# A nanobody and its interface with a Phaeobacter toxin

The target is a toxin from Phaeobacter.

Target sequence: MGQPDPLSLYLTPKAQSDLEEVWLYSVRTWGREQADLYLDTLEQVFETLCYLPELAREYTEISPAVRMHQTGQHVVIYQAQADHLAVIRILGVRQNWRGVIRALDA

Starting nanobody, numbered sequentially along the chain: EVQLQASGGGFVQPGGSLRLSCAASGYIFIIYSMGWFRQAPGKEREFVSAISRSRGGDTYYADSVKGRFTISRDNSKNTVYLQMNSLRAEDTATYYCAPLFIRSGRILLVGPDYWGQGTQVTVSS

Structure prediction before any mutation:
């Protein structure tokens, strides 16, 4: 019995920078081993979202609408597109993510 | 922004060997698993090989290259290598390196922005 095919994963350049910053902060705060384990959990979240792209509801306060999935200390901001999952940002849960997301509208 | 440089391509006879290199900048080599893909003119890009970011470095190969190609990494140089032996005409393609995630044996390719220029491999008698 085969698994359903997930969407392809695309991290925008800013999401790539976000992921690097998350890892660097984690290394400085918890050390290399814990940072690598946390990165594994984010990778699992990306895989889950690729299989279940509509897991989070859409936030239509901005255009285009985005979906937001909270995991651990971060919120994954993403869009489900026809053939791929676009990760727009990875932001801290207490960050001013609404302000950051509105800057993307510009 | 992620920066990848693939190199080491060239013109080689059937049965010959080439070693491709992919140097990464920033923390790409630590954060991502890495893979090689290739594309011949008029064809879709296909998976060649991947190596896990984990210290153990699990390796994965397309059936068409298994036993002939070997992927490896040098953490001190932030570089991934693809040793290609017993080359055949059908290996002729532009080869690209790209970051990816490997979960439960599946490959999650990370963005097309990484696919730069690639490096040309031409196998001809």
């Amino acid at each position: 019995m085969g698994q359903p095919d997930p969407l392809s994963l695309y991290l925008t350049p800013k999401a790539q920078s976000d992921l690097e910053e998350v890892w660097l902060y984690s290394v400085r705060t918890w050390g290399r081993e814990q940072a690598d384990l946390y990165l594994d959990t984010l990778e699992q979240v990306f895989e889950t979202l690729c299989y279940l792209p509509e897991l989070a509801r859409e936030y239509t306060e901005i255009s285009p609408a985005v979906r937001m999935h909270q995991t651990g200390q971060h919120v994954v901001i993403y869009q489900a597109q026809a053939d791929h999952l676009a990760v727009i940002r990875i932001l801290g849960v207490r960050q001013n993510w609404r302000g950051v997301i509105r800057a993307l509208d510009a | 922004e992620v920066q990848l440089q693939a190199s080491g391509g060239g013109f080689v006879q059937p049965g010959g060997s080439l070693r491709l290199s992919c140097a990464a900048s920033g923390y790409i080599f630590i954060i991502y698993s890495m893979g090689w893909f290739r594309q011949a003119p008029g064809k879709e890009r296909e998976f060649v090989s991947a190596i896990s970011r984990s210290r153990g470095g699990d390796t994965y190969y397309a059936d068409s290259v298994k036993g002939r190609f070997t992927i490896s990494r040098d953490n001190s140089k932030n570089t991934v290598y693809l040793q290609m032996n017993s080359l055949r005409a059908e290996d002729t393609a532009t080869y690209y390196c790209a970051p990816l995630f490997i979960r439960s044996g599946r490959i999650l390719l990370v963005g097309p922005d990484y696919w730069g220029q690639g490096t040309q491999v031409t196998v001809s008698s």

Every structure and binding outcome here is a computed prediction, and none has been measured.

## CDR1, CDR2 and the target's helices

Say we engineer Y27G and R53K into the binder. Is the prediction a gain, a loss, or no real change in binding?

Result: A predicted gain. G27 gives up tyrosine's packing against target W23 and L24, but binder I28 now meets W23. K53 keeps the salt bridge to target E43 while losing D36, L39 and D40. Rearranged CDR1 contacts may outweigh those losses. This mutant becomes the parent, the best design so far, on which further mutations are made.

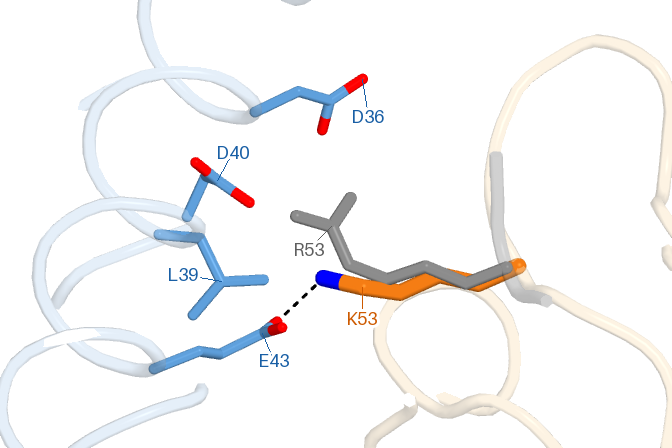
R53K near target D36, L39, D40 and E43, with the old side chain gray, the new one orange and target residues blue. These views use one predicted model apiece and draw its polar contacts as dashes; the discussion ignores those that don't recur across predictions.

Is predicted binding diminished in the I30R, K53R, L109G mutant?

Result: No, it is enhanced. The restored R53 pairs with target D40 and E43, rests against L39 and hydrogen-bonds to the D36 backbone, plausibly because arginine's broad charged tip can serve several partners. R30 retains target W23 and adds R32, despite their like charges. Position 109 remains peripheral, while binder L108 gains a backbone hydrogen bond with target L9. All three mutations are carried forward.

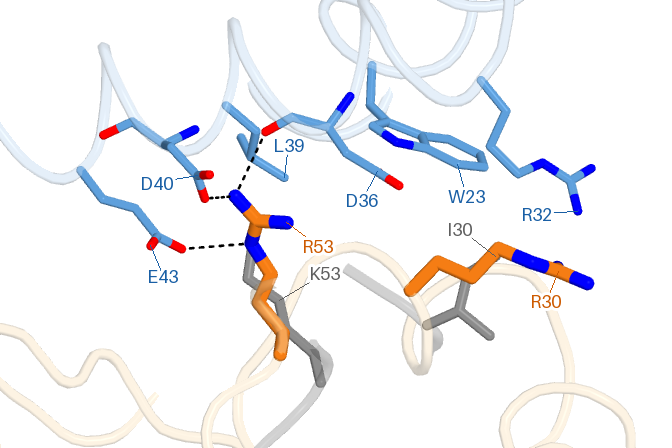
K53R and I30R with target W23, R32, D40 and E43.

Is the R53S, R103Y, G109N mutant expected to bind more strongly?

Result: No, it is predicted to be far weaker. In the parent, R53 pairs with target D40 and E43, and R103 with target E47. Removing both positive charges probably suits this acidic helix poorly, but the mutant cannot be placed reliably, so its contacts are unknown. The parent stays.

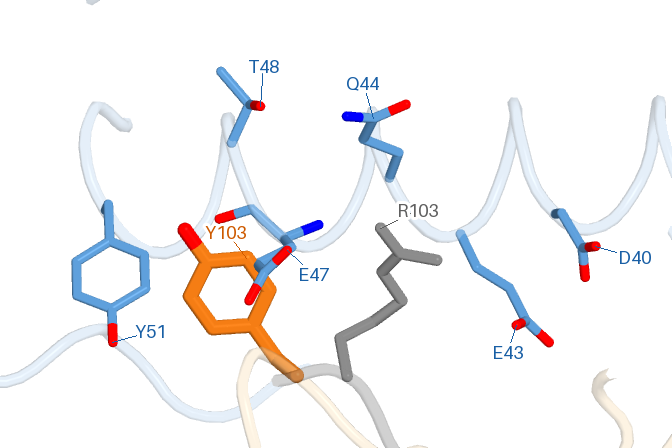
R103Y, overlaid on the parent's pose, near target E43, Q44 and E47.

How do R30G, I31L and R53Y alter the modelled interaction with the target?

Result: It is greatly diminished. G30 lets go of target W23 and R32. Y53 still lies against target L39 but cannot form arginine's salt bridges, while L31 keeps isoleucine's partners. The losses at 30 and 53 are the likelier causes, and the parent is retained.

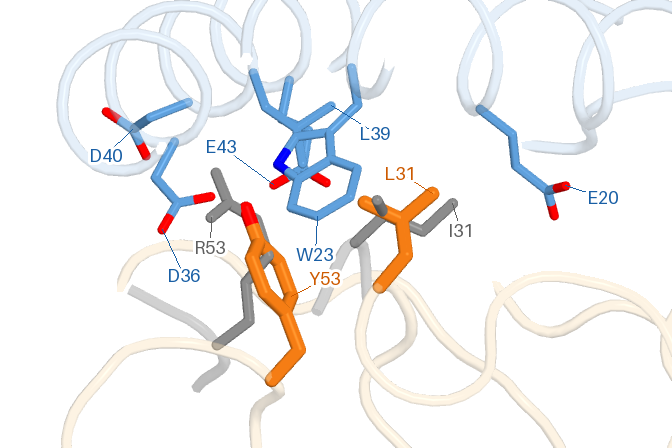
I31L and R53Y with target E20, W23, L39, D40 and E43.

## CDR3 and the strand around target L9

Suppose we introduce R53K, F101H and I102L. Gain, loss, or no real change in predicted binding?

Result: A loss. K53 holds only target E43, and H101 keeps target L9 and L11 but loses L19. Position 102 has little contact to give up. Since lysine at 53 also appears in an improved mutant, suspicion falls partly on placing polar histidine among leucines. The parent stands.

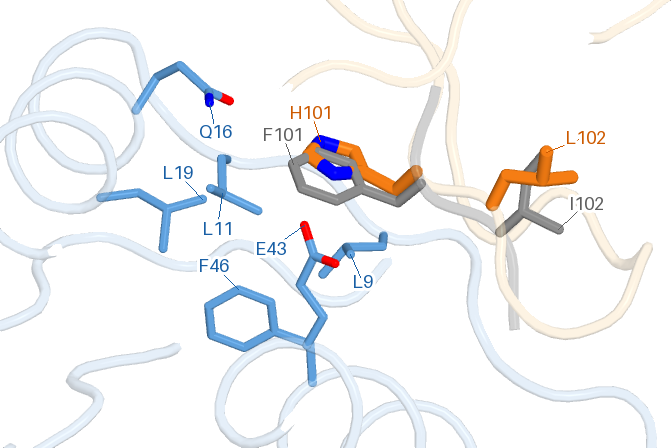
F101H and I102L with target L9, L11, L19 and E43.

Is computed binding diminished in the F101M, R103G, L108K mutant?

Result: Yes, greatly. G103 loses the salt bridge to target E47 and the packing along that helix. K108 trades leucine's packing and its backbone pairing with target L9 for a hydrogen bond to the L7 backbone. M101 exchanges target L11 and L19 for E43 and F46. With several anchors disturbed together, none takes sole blame, and the mutant is dropped.

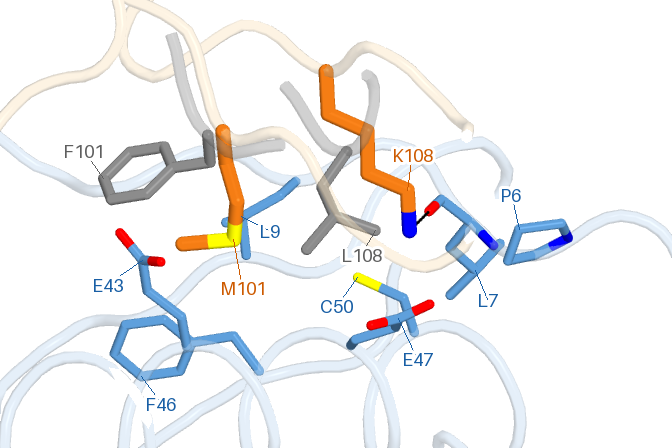
F101M and L108K with target L7, L9, F46 and E47.

Is the V110P, P112I mutant a stronger binder in the prediction?

Result: No, it is weaker. Like valine, P110 only grazes the target strand, and I112 loses proline's packing on target Q16. Binder S104 and R106 also lose contacts with target E47 and P6, respectively. Relocating a rigid proline may reshape the loop unfavorably in this parent, which is kept.

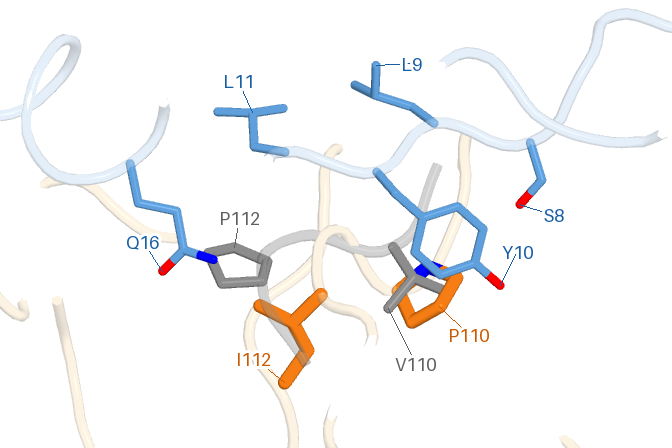
V110P and P112I near target L9, Y10 and Q16, with the parent overlaid on the new pose.

## CDR1 and CDR3 around target W23 and E47

What do G27H, I28K and R103N do to the predicted interaction?

Result: They diminish it. H27 gains packing on target E20, W23 and L24, and K28 meets target E20. N103 hydrogen-bonds to target Q44 and E47 but has no charge for a salt bridge, a loss that may outweigh the added contacts. The parent is unchanged.

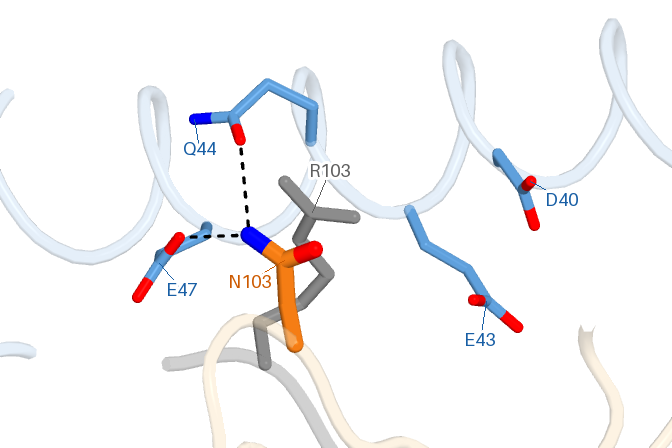
R103N with target D40, E43, Q44 and E47.

Say we make I28L and L108V. Does modelled binding rise, fall, or hold steady?

Result: It falls sharply. L28 engages target E20, W23 and L24, but the shorter V108 loses both packing and backbone pairing with target L9. Even a conservative swap at 108 seems able to loosen the hold on the strand, although its effect is not isolated. Neither mutation is kept.

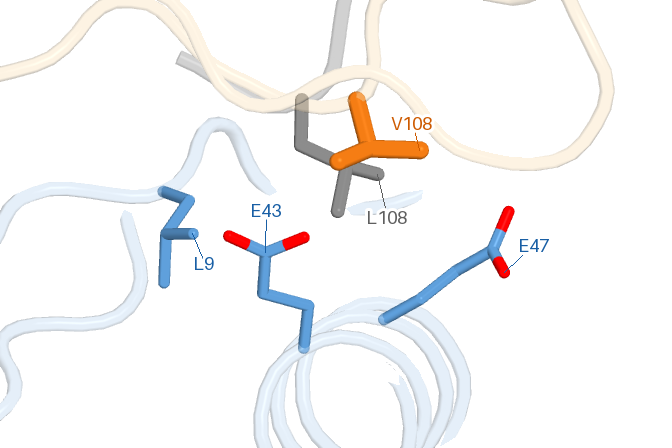
L108V with target L9, E43 and E47.

Is predicted binding diminished by R30V, S104K and G109L?

Result: Yes, it is diminished. V30 keeps target W23 but loses R32. K104 forfeits serine's hydrogen bond to target E47 and finds no lasting partner, so a positive charge near an acid does not guarantee a salt bridge. L109 stays marginal, while binder L108 loses its backbone bond to target L9. The parent remains.

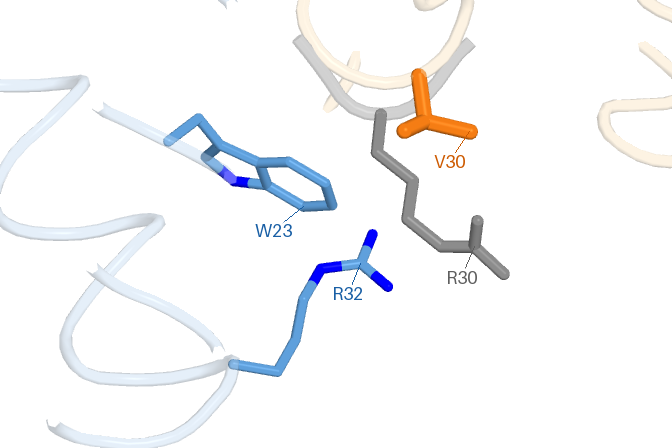
R30V with target W23 and R32.

Should we expect stronger binding from the F101L, R103N, S104D mutant?

Result: No, the prediction is weaker binding. L101 shifts from target L11 and L19 toward E43 and F46. N103 has a hydrogen bond to target E47 in place of a salt bridge, and D104 no longer bonds to it. A more negative loop probably suits the acidic helix less well. The mutant is set aside.

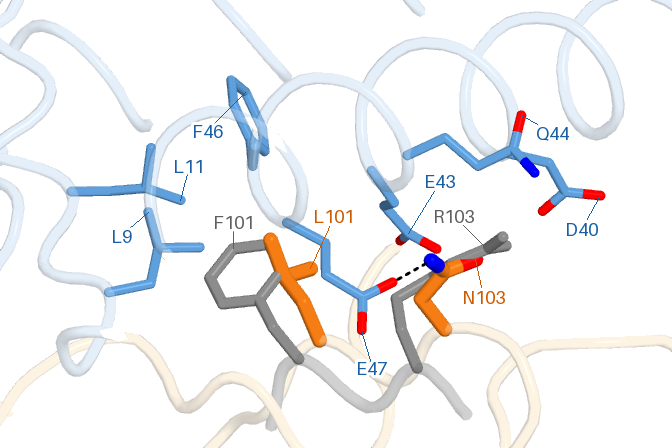
F101L and R103N with target L9, L11, Q44, F46 and E47.

## CDR2 and the acidic patch

How do G27S, I31V and R53I alter the computed interaction?

Result: It is greatly diminished. The parent's I31 nestles against target E20, W23 and L39, and its R53 pairs with target D40 and E43. Shortening one and neutralizing the other could undermine both sites, though there is no trustworthy bound structure to check. The parent stays.

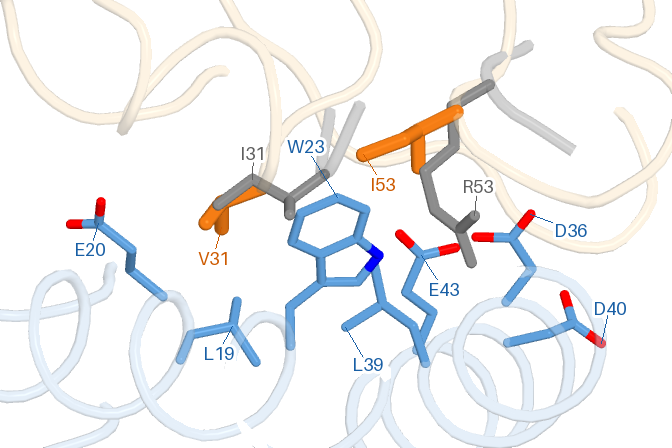
I31V and R53I with target E20, W23, L39, D40 and E43.

Say the binder receives R30K, R53N and F101L. Gain, loss, or no real change in predicted binding?

Result: A large loss. The mutant's placement is too uncertain to assign contacts. K30 preserves a charge and L101 stays hydrophobic, whereas N53 cannot replace the salt bridges to target D40 and E43, making it a plausible cause. Nothing is carried forward.

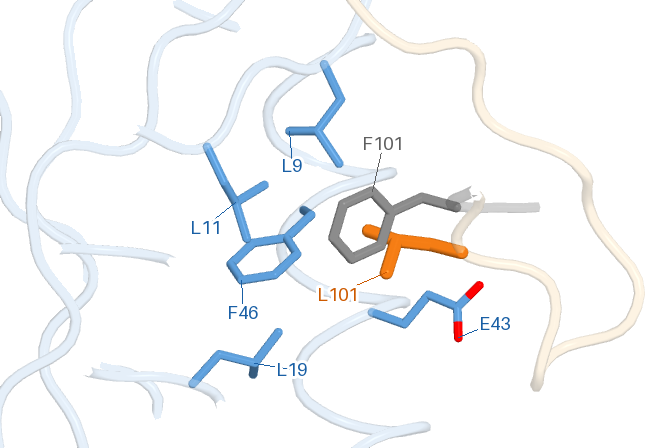
F101L with target L9, L11, L19, E43 and F46.

Is modelled binding diminished in the R53M, G109I mutant?

Result: Yes, severely. M53 holds none of arginine's partners, and the binder shifts on the target. I109 takes over the backbone bond to target L9 from binder L108. Methionine is long but neutral, which suggests that length alone is insufficient at 53. The parent is retained.

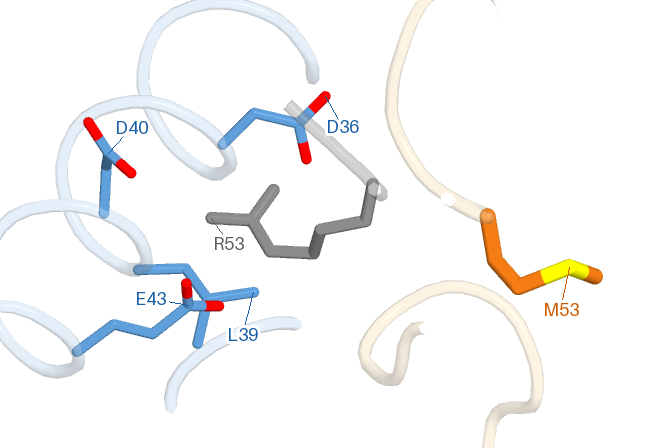
R53M with target D36, L39, D40 and E43.

## The CDR3 strand contact and neighboring CDR1

Is the G27Y, V110P, P112I mutant predicted to be a stronger binder?

Result: Yes, stronger. Y27, P110 and I112 only brush target E20, L9 and Q16, respectively, and proline's packing on Q16 is gone. Binder I28 gains a backbone hydrogen bond to target E20 and packing on W23 and L24. The two CDR3 mutations fare worse without G27Y, so tyrosine makes the difference here, though its slight contact does not explain why. This mutant becomes the parent.

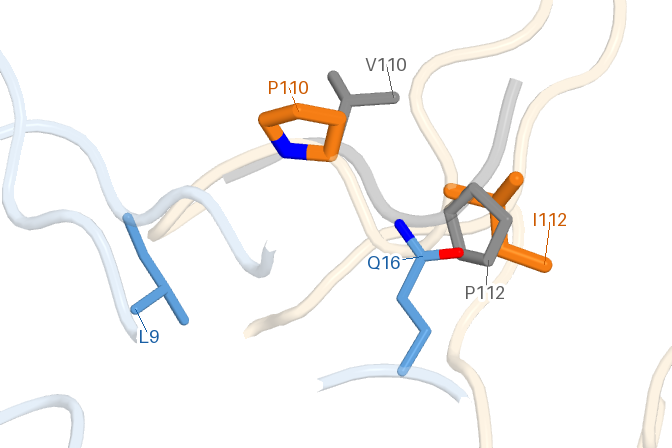
V110P and P112I with target L9 and Q16.

What effect do R103A, G111R and I112M have on the predicted interaction?

Result: They greatly diminish it. A103 still touches target E47 but loses the salt bridge, along with packing on E43 and Q44. R111 adds a backbone bond to target L9 and a salt bridge to D83, while M112 remains peripheral. The new contacts apparently fail to compensate, and the parent stands.

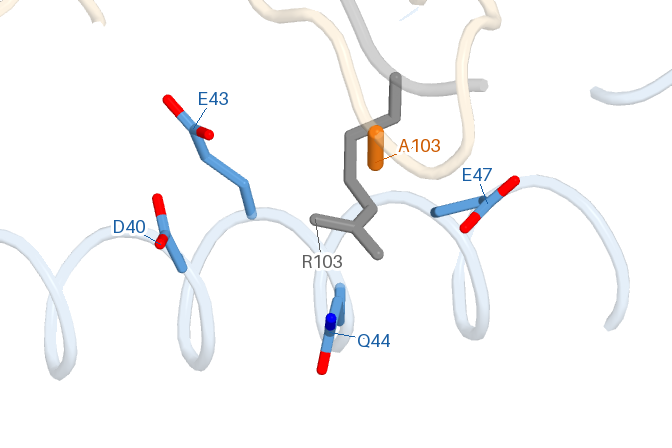
R103A with target D40, E43, Q44 and E47.

Suppose we build in Y32W, L108G and P110R. Gain, loss, or no real change in computed binding?

Result: A large loss. W32 engages target Q16 and E20, and both G108 and R110 form backbone bonds with target L9. Leucine's packing on target L9 and E47 disappears, however, suggesting that backbone pairing alone is not enough at 108. The mutant is dropped.

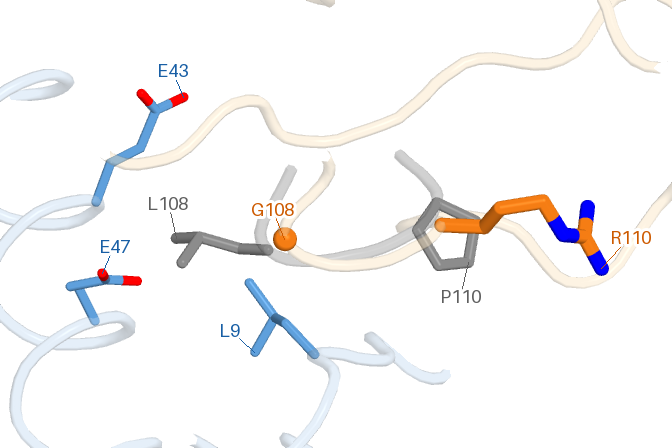
L108G and P110R with target L9, E43 and E47.

Is predicted binding diminished in the I31L, Y32K, S104G mutant?

Result: Yes, greatly. L31 retains target E20 and W23 but loses L19 and L39. Positions 32 and 104 make little or no contact before or after. Isoleucine's shape may fit better, but the contacts do not fully explain so large a drop. The parent is kept.

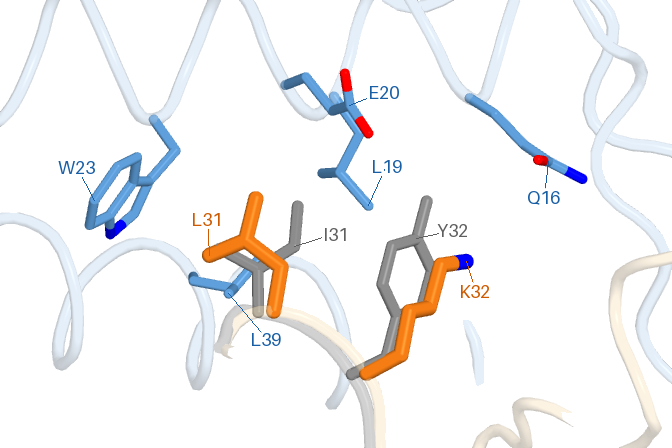
I31L and Y32K with target Q16, L19, E20, W23 and L39.

Is the Y27H, R30G, L108D mutant expected to bind more strongly?

Result: No, it is predicted to be far weaker. H27 settles against target W23 and L24, while binder I28 loses target E20 and W23. G30 exchanges arginine's packing for a backbone hydrogen bond to target W23. D108 loses leucine's packing and strand hydrogen bonds, and its charge probably sits poorly near target L9 and E47. The parent stays.

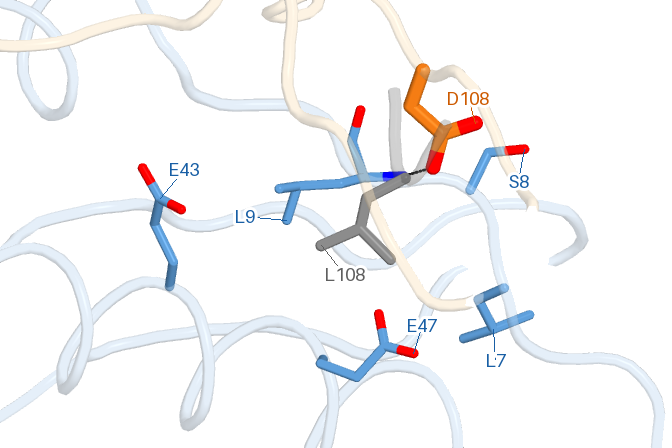
L108D with target L7, S8, L9, E43 and E47.

## The whole interface

The best design overall is: EVQLQASGGGFVQPGGSLRLSCAASGYIFRIYSMGWFRQAPGKEREFVSAISRSRGGDTYYADSVKGRFTISRDNSKNTVYLQMNSLRAEDTATYYCAPLFIRSGRILGPGIDYWGQGTQVTVSS

It differs from the start by I30R, L109G, V110P and P112I, with Y27 and R53 both restored. Its interface is modelled with confidence, and it is predicted to bind far better than the starting nanobody.

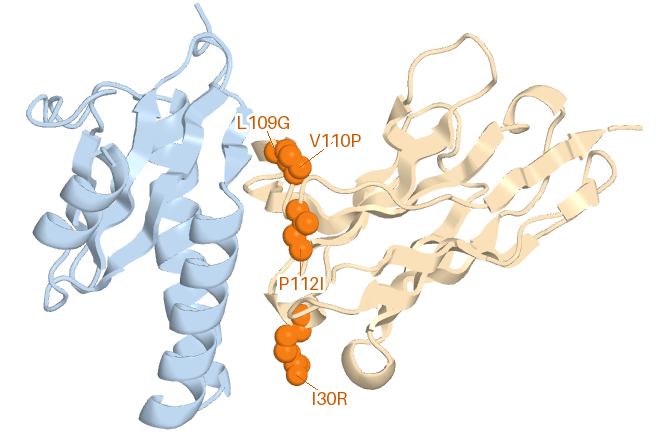
The final complex, with the target pale blue, the binder pale orange and side chains that differ from the start as orange spheres.

Because every mutant combines mutations, the preferences at single positions are inferences. Along the target's acidic helix, the predictions favor arginine at binder 53, facing target D40 and E43, and at binder 103, facing target E47. Lysine at 53 can be tolerated, but every mutant with a neutral residue at either position fares worse.

At the target strand, they favor binder L108, which combines hydrophobic packing with backbone pairing to target L9, and binder F101, whose ring lies against target L9, L11 and L19. Glycine at binder 109 accompanies that pairing. Binder R106 contacts target P6 and Y51, but no alternative is tested.

Around target W23, they favor isoleucine at binder 28 and 31 and a long arginine at 30. Binder P110 and I112 are favored in company with Y27, but not with G27.

The predictions argue against neutralizing binder 53 or 103, shrinking or charging 108, replacing F101 or I31, and counting on new peripheral contacts to make up for a lost anchor.